# Reshaping a nanobody against a Bacillaceae DUF3168 domain-containing protein

Target, possibly a single domain of the protein: MMNLLKYLFTLLSQAQKPVYFEQAPEKDSITLAPPKFPYIVFKLPDSLNVENDRQDYSLIIDIWDNRTDTTALENLTSQVDKLLYRLRVTDMNQFLMFERENRLMIPDEDTSIKRRQLQYTVKQYER

Starting nanobody, numbered sequentially along the chain: QVQLQESGGGLVQPGGSLRLSCAASGTTFSSEYVGWYRQAPGKERELVASIIFGGALAYAESVEGRFTISRDNVKNTLYLQMNSLKPEDTAMYYCRDTDSNSWGQGTQVTVSS

Computed backbone of the complex, before any changes:
Amino acid sequence: MMNLLKYLFTLLSQAQKPVYFEQAPEKDSITLAPPKFPYIVFKLPDSLNVENDRQDYSLIIDIWDNRTDTTALENLTSQVDKLLYRLRVTDMNQFLMFERENRLMIPDEDTSIKRRQLQYTVKQYER
Amino acid sequence: QVQLQESGGGLVQPGGSLRLSCAASGTTFSSEYVGWYRQAPGKERELVASIIFGGALAYAESVEGRFTISRDNVKNTLYLQMNSLKPEDTAMYYCRDTDSNSWGQGTQVTVSS
């Protein structure tokens, strides 16, 4: 579990945008300003034991922006997806397989806010 | 700031092998993330393989079992051993280091059928 969070932070940071777990803070703890758009939020809302040595996690990634032209947001969403798409990660204790489930555009009440969502299953096998 | 120079590309027949090298200068490679990407004509760059913190290895499914990433910290060099090459592996290959946010000019790999 702890390695999965660090792997996700490391991998998602390759998009070179702010990355947050569960929710963006009202103020970034370093800059003391609101998170700079565009930014990435990931969540692991649930998990399921599938077999004795396999657990499946739901991975939800939201990508947020505030620009009217969404071309850059679409490109960023694709870049994030390519970092994880069918990725296999191995360490001493586990093997992870990423499977993309969905890519969605989610409207916001504030029409100046744009949101794209990527959904994955992360299959974790114990070694 | 680290500067990256890729080498080792070339023309090879399907089923052949190549070993790519990426020499870093200026500073050493990061321990957090180093990796190889590729870009075929008309496509966006995609991740091929990386070494992430703690020595974990990540591979795209399309190359798993055929490609092996490694690093030599004494020589400050990142390697990609590419075996069982296929025409779809044809691309410009780039190395990347987390700390540099920079790319080299790349090395061309061409697999002719």
């Amino acid at each position: 579990m702890m390695n999965l969070l660090k792997y996700l932070f490391t991998l998602l940071s390759q998009a070179q945008k702010p990355v947050y777990f569960e929710q963006a803070p009202e103020k970034d703890s370093i800059t003391l300003a609101p998170p700079k758009f565009p930014y990435i939020v990931f969540k692991l809302p649930d998990s399921l034991n599938v077999e004795n040595d396999r657990q499946d996690y739901s991975l939800i990634i939201d990508i947020w922006d505030n620009r009217t032209d969404t071309t850059a947001l679409e490109n960023l969403t694709s870049q994030v997806d390519k970092l994880l798409y069918r990725l296999r990660v191995t360490d001493m204790n586990q093997f992870l397989m990423f499977e993309r489930e969905n890519r969605l555009m989610i409207p916001d009440e504030d029409t100046s806010i744009k949101r794209r969502q990527l959904q994955y299953t992360v299959k974790q096998y114990e070694r | 700031q680290v500067q990256l120079q890729e080498s080792g590309g070339g023309l090879v027949q399907p089923g052949g092998s190549l070993r790519l090298s990426c020499a870093a200068s200026g500073t050493t490679f990061s321990s957090e993330y180093v990796g190889w990407y590729r870009q075929a004509p008309g496509k966006e760059r995609e991740l091929v393989a990386s070494i992430i913190f703690g020595g974990a290895l990540a591979y795209a499914e399309s190359v798993e079992g055929r490609f092996t990433i490694s690093r030599d910290n004494v020589k400050n060099t990142l390697y990609l051993q590419m075996n069982s090459l296929k025409p779809e592996d044809t691309a410009m290959y780039y190395c990347r280091d987390t700390d540099s946010n920079s790319w080299g000019q790349g090395t061309q790999v061409t697999v002719s059928s």

All structures and binding effects described here came from computation rather than measurement.

## Design 1: positions 52, 57 and 59

In the nanobody's CDR2, Ile52 was changed to His, Leu57 to Lys and Tyr59 to Ile. Ile52 had rested against target Tyr7 and Thr10, while the other two made backbone hydrogen bonds with target Thr90 and Arg88, respectively.

The result was a large predicted loss, so the starting design stayed. No reliable binding arrangement emerged. Polar histidine may have suited the greasy contact poorly, but any of the three changes could have been responsible.

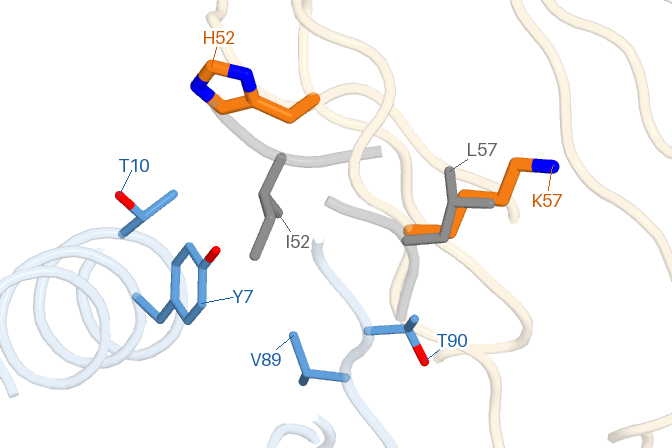
Ile52 to His and Leu57 to Lys, overlaid on the earlier pose near Tyr7, Thr10, Val89 and Thr90, with old side chains gray, new ones orange and target residues blue. In every panel, a dashed line is a polar contact in that particular model; the discussion ignores those that don't recur across predictions.

## Design 2: position 33

CDR1's Tyr33, which lay against Thr10 and Gln14 on a target helix, was changed to Phe.

The modelled interaction got stronger, making this the best design so far. Phe33 kept both contacts, and nanobody Leu47 now reached target Leu83. The ring apparently sufficed, and the hydroxyl may have been costly to bury.

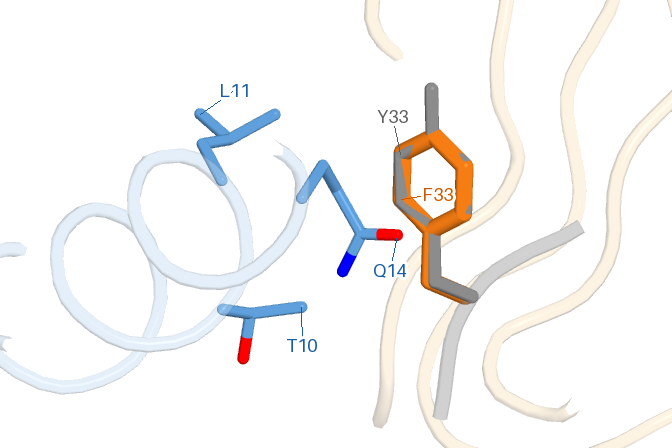
Tyr33 to Phe beside target Thr10, Leu11 and Gln14.

## Design 3: position 55

Gly55 to Asp altered a CDR2 residue with no lasting target contact.

This brought a predicted gain and was kept. Asp55 formed a salt bridge with target Lys6, and nanobody Phe53 picked up target Thr10. Pairing opposite charges plausibly helped.

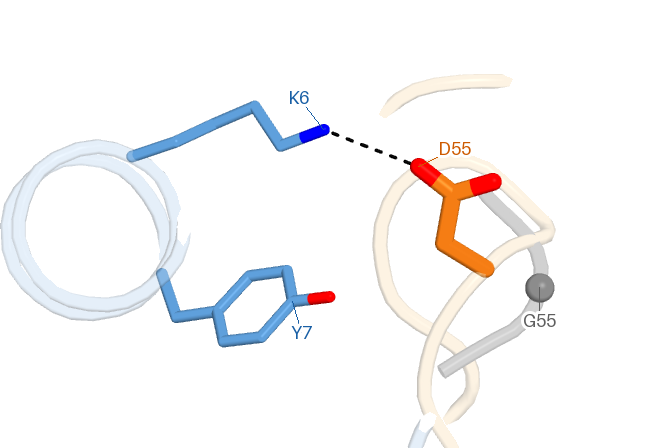
Gly55 to Asp near target Lys6 and Tyr7.

## Design 4: position 32

CDR1's Glu32, which only grazed target Thr10, was changed to Asp.

Predicted binding was essentially unchanged, and the change was set aside. The shorter acid also just grazed Thr10, so length probably mattered little here.

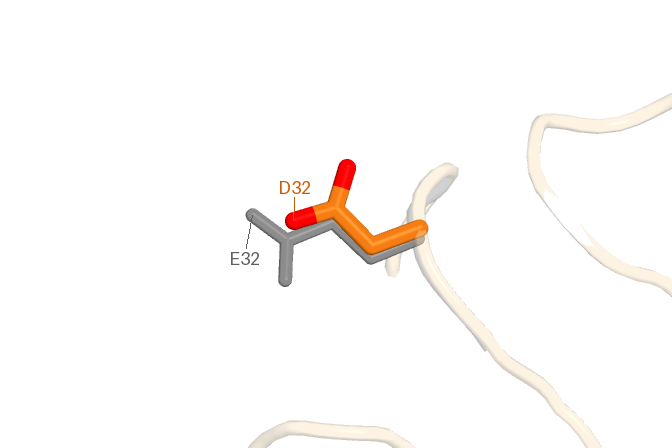
Glu32 to Asp, with no target residue close enough to draw.

## Design 5: positions 32, 53 and 100

Glu32 to Asp returned alongside Phe53 to Leu in CDR2 and Ser100 to Thr in CDR3. Phe53 had leaned on target Lys6 and Thr10, while Glu32 and Ser100 merely brushed target Thr10 and Gln16, respectively.

The combination was computed to be favorable, and all three changes were carried forward. Leu53 contacted target Lys6 and Tyr7, the other two positions stayed marginal, and Asp55 lost its salt bridge. Flexible leucine may have fitted the helix better, though it was never tested alone.

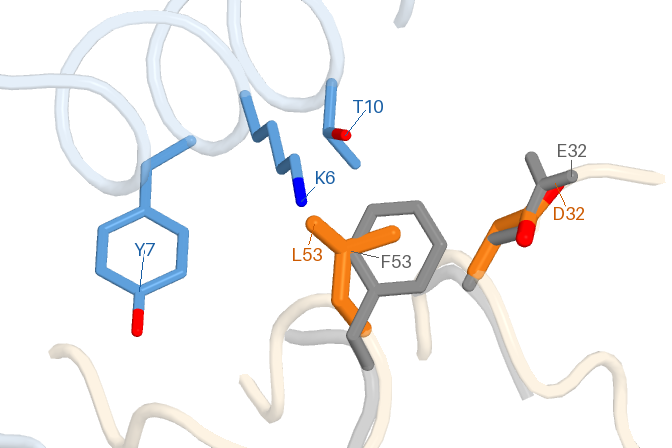
Phe53 to Leu and Glu32 to Asp, with target Lys6, Tyr7 and Thr10.

## Design 6: position 33

Phe33 to Trp enlarged the ring touching target Thr10 and Gln14.

The modelled interaction got weaker, and Phe stayed. Trp33 held both contacts, and the nanobody gained a salt bridge from Glu44 to target Lys82 and a hydrogen bond from Thr100's backbone to target Gln16. However, its Leu47 and Ala58 lost target Leu83 and Val89. The bulkier ring may have nudged the nanobody off those hydrophobic partners.

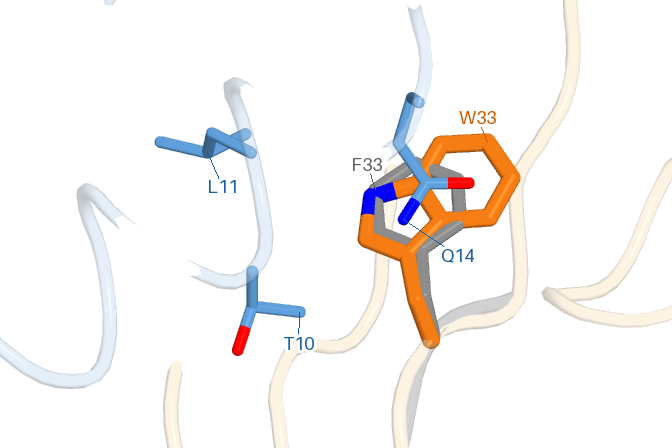
Phe33 to Trp beside target Thr10, Leu11 and Gln14.

## Design 7: positions 29, 31 and 98

Phe29 to Leu and Ser31 to Ile in CDR1 were combined with Thr98 to Gly in CDR3. Only Thr98 had touched the target, lightly, at Gln14.

A large predicted loss followed, and none was kept. The new residues remained peripheral, but nanobody Phe33 lost target Thr10 and nanobody Ile52 lost target Tyr7. Altered loop shapes may have disturbed these central contacts indirectly.

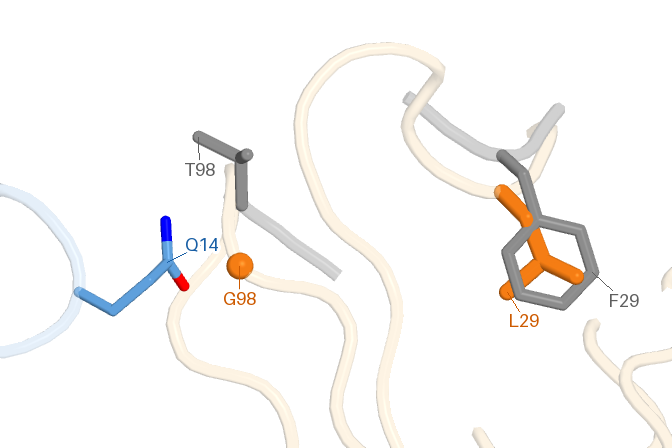
Thr98 to Gly and Phe29 to Leu, with target Gln14.

## Design 8: position 57

Leu57, whose backbone hydrogen-bonded to Thr90 on a target strand, was changed to Ile.

The modelled interaction held roughly steady, so Leu remained. The bond survived, as might be expected when two similar side chains share the same backbone.

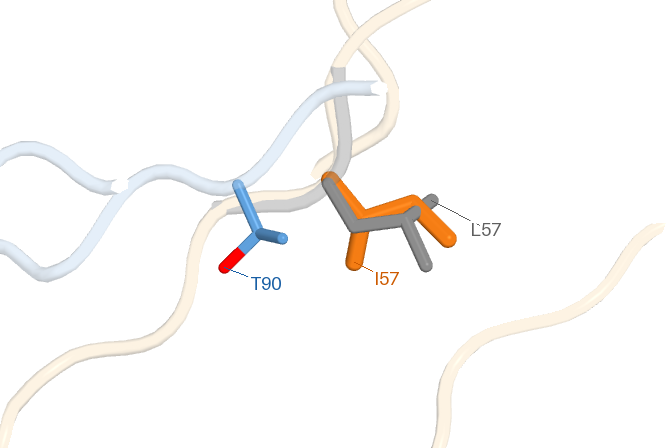
Leu57 to Ile beside target Thr90.

## Design 9: position 33

Phe33, spanning target Thr10 and Gln14, was changed to Val.

This was computed to be strongly unfavorable and was dropped. Val33 reached Thr10 but not Gln14, and nanobody Ala58 lost target Val89. Valine seemed too small for a space that tryptophan may have overfilled.

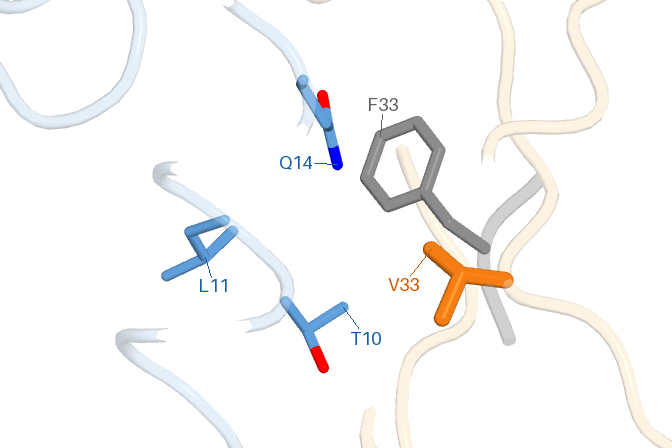
Phe33 to Val beside target Thr10, Leu11 and Gln14.

## Design 10: positions 52, 55 and 96

The changes were Ile52 to Tyr, Asp55 to Phe and, in CDR3, Arg96 to Ser. Ile52 had nestled against target Tyr7, Thr10 and Leu11, Asp55 sat near the like-charged target Asp91, and Arg96 hydrogen-bonded to target Gln16.

The modelled interaction got much weaker, and the design was discarded. The nanobody could not be placed with confidence. Crowding by two new rings or removal of the arginine might have contributed.

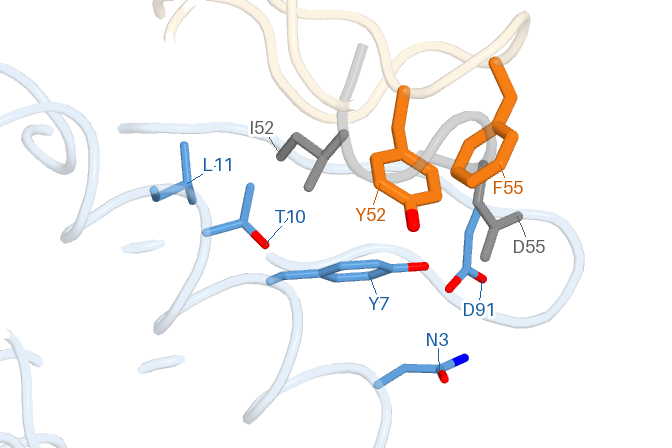
Ile52 to Tyr and Asp55 to Phe, overlaid on the earlier pose near target Tyr7, Thr10, Leu11 and Asp91.

## Design 11: positions 29, 31 and 99

Phe29 to Leu and Ser31 to Ile were now paired with Asp99 to Gly in CDR3. None of the old residues had a persistent target contact.

There was no clear predicted change, so Design 5 remained the best design so far. The replacements made no lasting contacts either, though nanobody Glu44 settled against target Lys82. The CDR1 pair alone therefore seemed insufficient to explain Design 7.

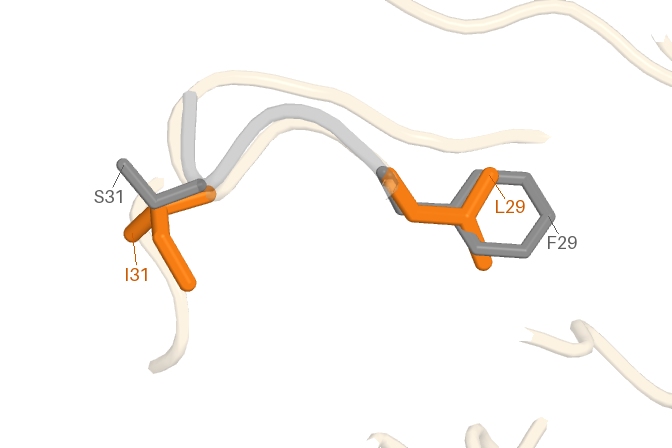
Phe29 to Leu and Ser31 to Ile, with no target residue within drawing range.

## Design 12: positions 33, 52 and 57

Phe33 to Ala, Ile52 to Leu and Leu57 to Tyr were made together. On the target, Phe33 had covered Thr10 and Gln14, Ile52 had met Tyr7, Thr10 and Leu11, and Leu57 had bonded to Thr90's backbone.

The set gave a large predicted loss and was rejected. Ala33 hardly reached Thr10, Leu52 traded Thr10 for target Val89, and Tyr57 kept the backbone bond. Nanobody Leu47 and Ala58 lost their hydrophobic partners, and new contacts with target Gln14 and Lys82 did not compensate. Given the valine result, the missing ring was a likely contributor.

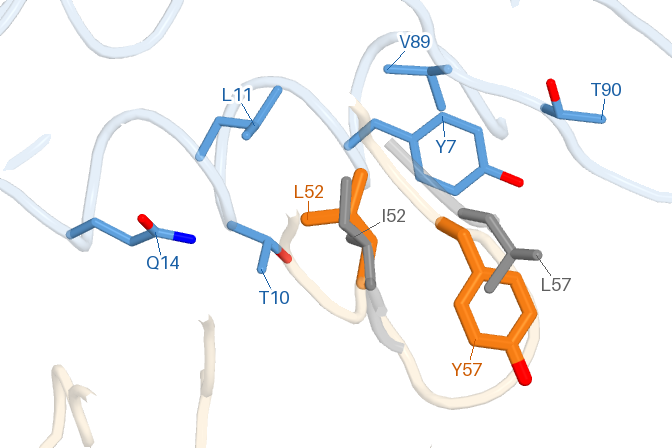
Ile52 to Leu and Leu57 to Tyr, with target Tyr7, Thr10, Leu11, Val89 and Thr90.

## Design 13: position 55

Asp55 to Gly restored the starting residue and removed a negative charge near target Asp91.

Predicted binding fell sharply, so Asp stayed. No dependable placement was found. The contacts did not explain this, since the Lys6 salt bridge had already gone. Perhaps glycine left this version of the loop too flexible.

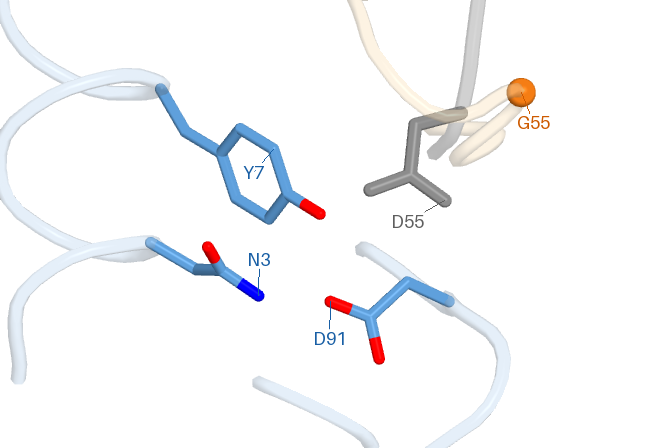
Asp55 to Gly, overlaid on the earlier pose near target Asn3, Tyr7 and Asp91.

## Design 14: positions 52, 57 and 100

Ile52 to Thr came with Leu57 to Phe and Thr100 to Leu. The old residues had, respectively, pressed against the target helix at Tyr7, Thr10 and Leu11, bonded to target Thr90, and skimmed target Gln16.

These changes were computed to be highly unfavorable and were abandoned. The complex had no trustworthy arrangement. Smaller, polar threonine may have served the hydrophobic contact badly, though its effect was not isolated.

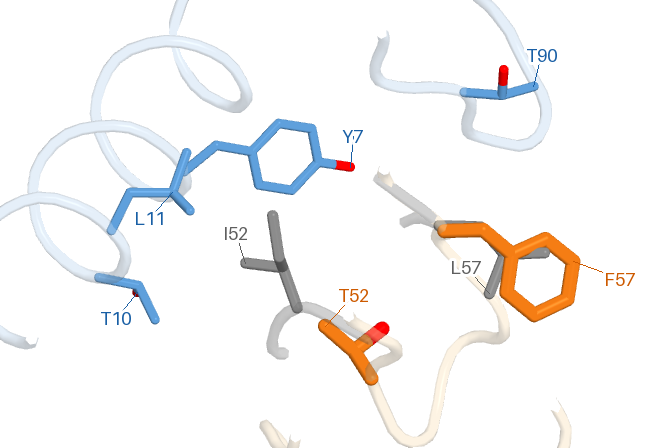
Ile52 to Thr and Leu57 to Phe, overlaid on the earlier pose near target Tyr7, Thr10, Leu11 and Thr90.

## Design 15: positions 31, 98 and 99

This design combined Ser31 to Ile, Thr98 to Gly and Asp99 to Gly. Of these, only Thr98 had even brushed the target, at Gln14.

The modelled interaction got stronger, and this became the best design so far. The new residues still made little contact, but nanobody Arg96 and Asn101 gained hydrogen bonds to target Gln14 and Gln16, respectively, and Glu44 formed a salt bridge with target Lys82. Adjacent glycines may have let CDR3 settle differently. Each change had appeared in Design 7 or 11 without a gain, so the benefit seemed to depend on context.

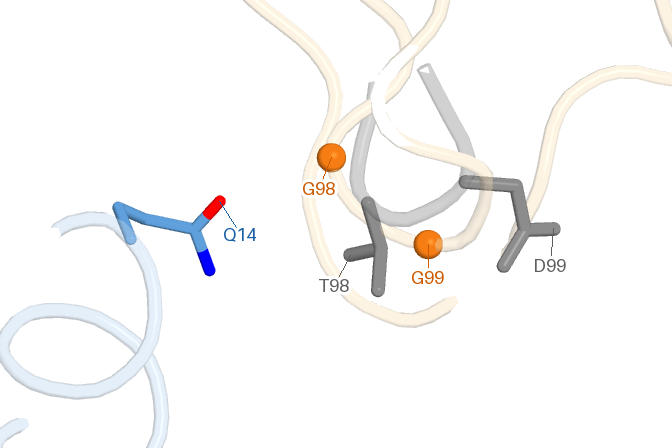
Thr98 to Gly and Asp99 to Gly, with target Gln14.

## Design 16: position 52

Ile52 to Ala shortened the side chain lying against target Tyr7, Thr10 and Leu11.

The predicted loss was large, and Ile was retained. The binding arrangement became uncertain. This single change suggested that isoleucine's hydrophobic bulk anchored the nanobody on the helix.

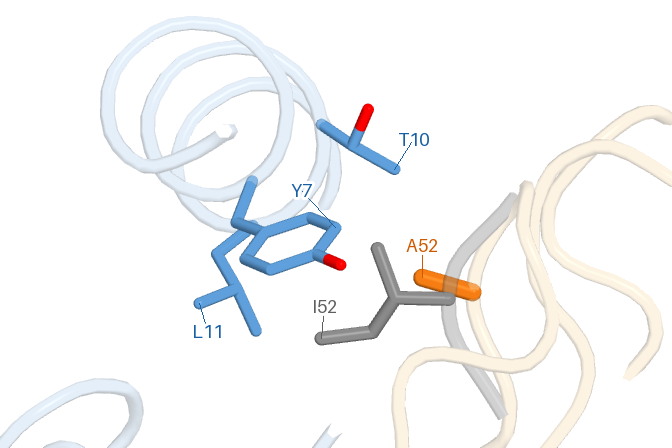
Ile52 to Ala, overlaid on the earlier pose near target Tyr7, Thr10 and Leu11.

## Design 17: positions 33, 53 and 55

Phe33 to Ile was joined by Leu53 to Tyr and Asp55 to Trp. Phe33 had contacted target Thr10 and Gln14, and Leu53 target Lys6 and Tyr7. Asp55, still near target Asp91, had by now formed a hydrogen bond with Tyr7.

The modelled interaction weakened greatly, and nothing was carried forward. No convincing placement emerged. Losing the ring at 33, losing aspartate's bond and crowding CDR2 were all possible causes.

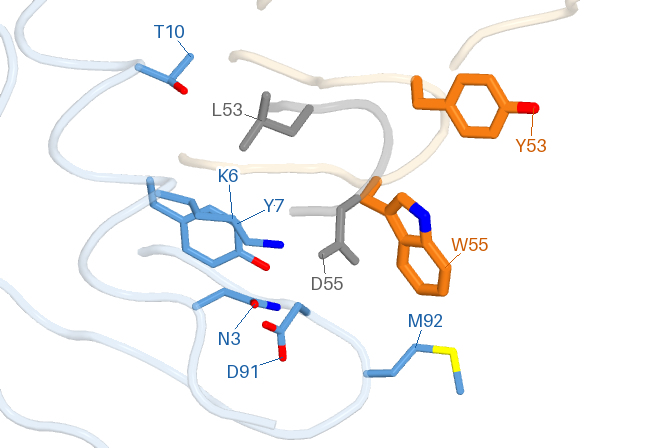
Asp55 to Trp and Leu53 to Tyr, overlaid on the earlier pose near target Lys6, Tyr7, Thr10 and Asp91.

## Design 18: position 59

Tyr59, whose backbone hydrogen-bonded to target Arg88, was changed to Gln.

A predicted loss resulted, so Tyr stayed. The bond persisted, leaving no contact difference to explain the result. The aromatic ring may have supported the nanobody's own strand.

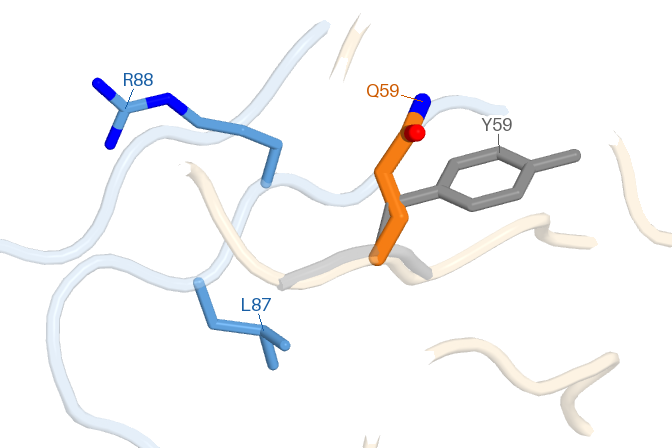
Tyr59 to Gln beside target Leu87 and Arg88.

## Design 19: positions 56, 96 and 98

Ala56 to Asn in CDR2 accompanied Arg96 to Gln and Gly98 to His. Ala56 had sat against target Tyr7, Arg96 had hydrogen-bonded to target Gln14, and Gly98 had grazed that same glutamine.

The trio was computed to be very unfavorable and was not adopted. The nanobody's position could not be established. Crowding at Tyr7 or disruption of CDR3 might have been responsible.

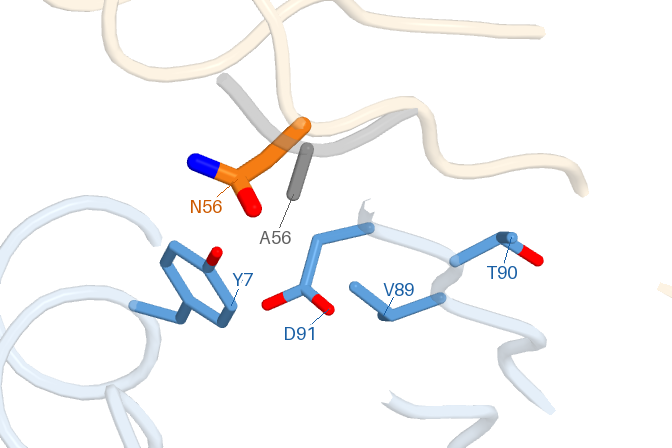
Ala56 to Asn, overlaid on the earlier pose near target Tyr7, Val89, Thr90 and Asp91.

## The best design overall

Design 15 finished best, with a confidently modelled interface and a large predicted gain over the start. It carried Ser31 to Ile, Glu32 to Asp, Tyr33 to Phe, Phe53 to Leu, Gly55 to Asp, Thr98 to Gly, Asp99 to Gly and Ser100 to Thr.

Final nanobody: QVQLQESGGGLVQPGGSLRLSCAASGTTFSIDFVGWYRQAPGKERELVASIILGDALAYAESVEGRFTISRDNVKNTLYLQMNSLKPEDTAMYYCRDGGTNSWGQGTQVTVSS

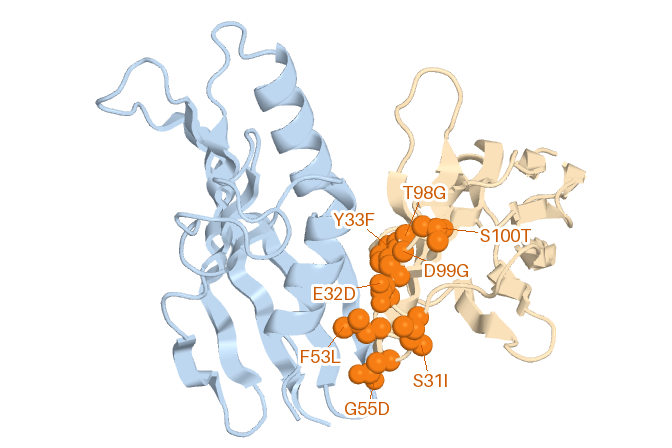
The final complex, with the target pale blue, the nanobody pale orange and side chains that differ from the start as orange spheres.

## What this target wants from a binder

The predictions favored closely fitted hydrophobic side chains along the target helix from Lys6 to Gln14. Phe at nanobody position 33 outperformed Tyr, Trp and Val, and every design that replaced Ile52 suffered a large predicted loss. Leu53 and Ala56 added contacts with target Tyr7. Asp55 was preferred to Gly despite the nearby target Asp91.

Along the target strand, nanobody residues 57, 59 and 61 made backbone bonds to Thr90, Arg88 and Arg86. Position 57 accepted Leu or Ile, while 59 favored Tyr over Gln. The nanobody's Glu44, Glu61 and Glu64 paired with target Lys82, Arg86 and Arg88, though these acids were never varied. In CDR3, the favored combination had glycines at 98 and 99, with Arg96 and Asn101 bonding to target Gln14 and Gln16.

Above all, the predictions argued against shrinking or enlarging Phe33, trimming Ile52, or trading hydrophobic contacts for extra polar ones at the edges.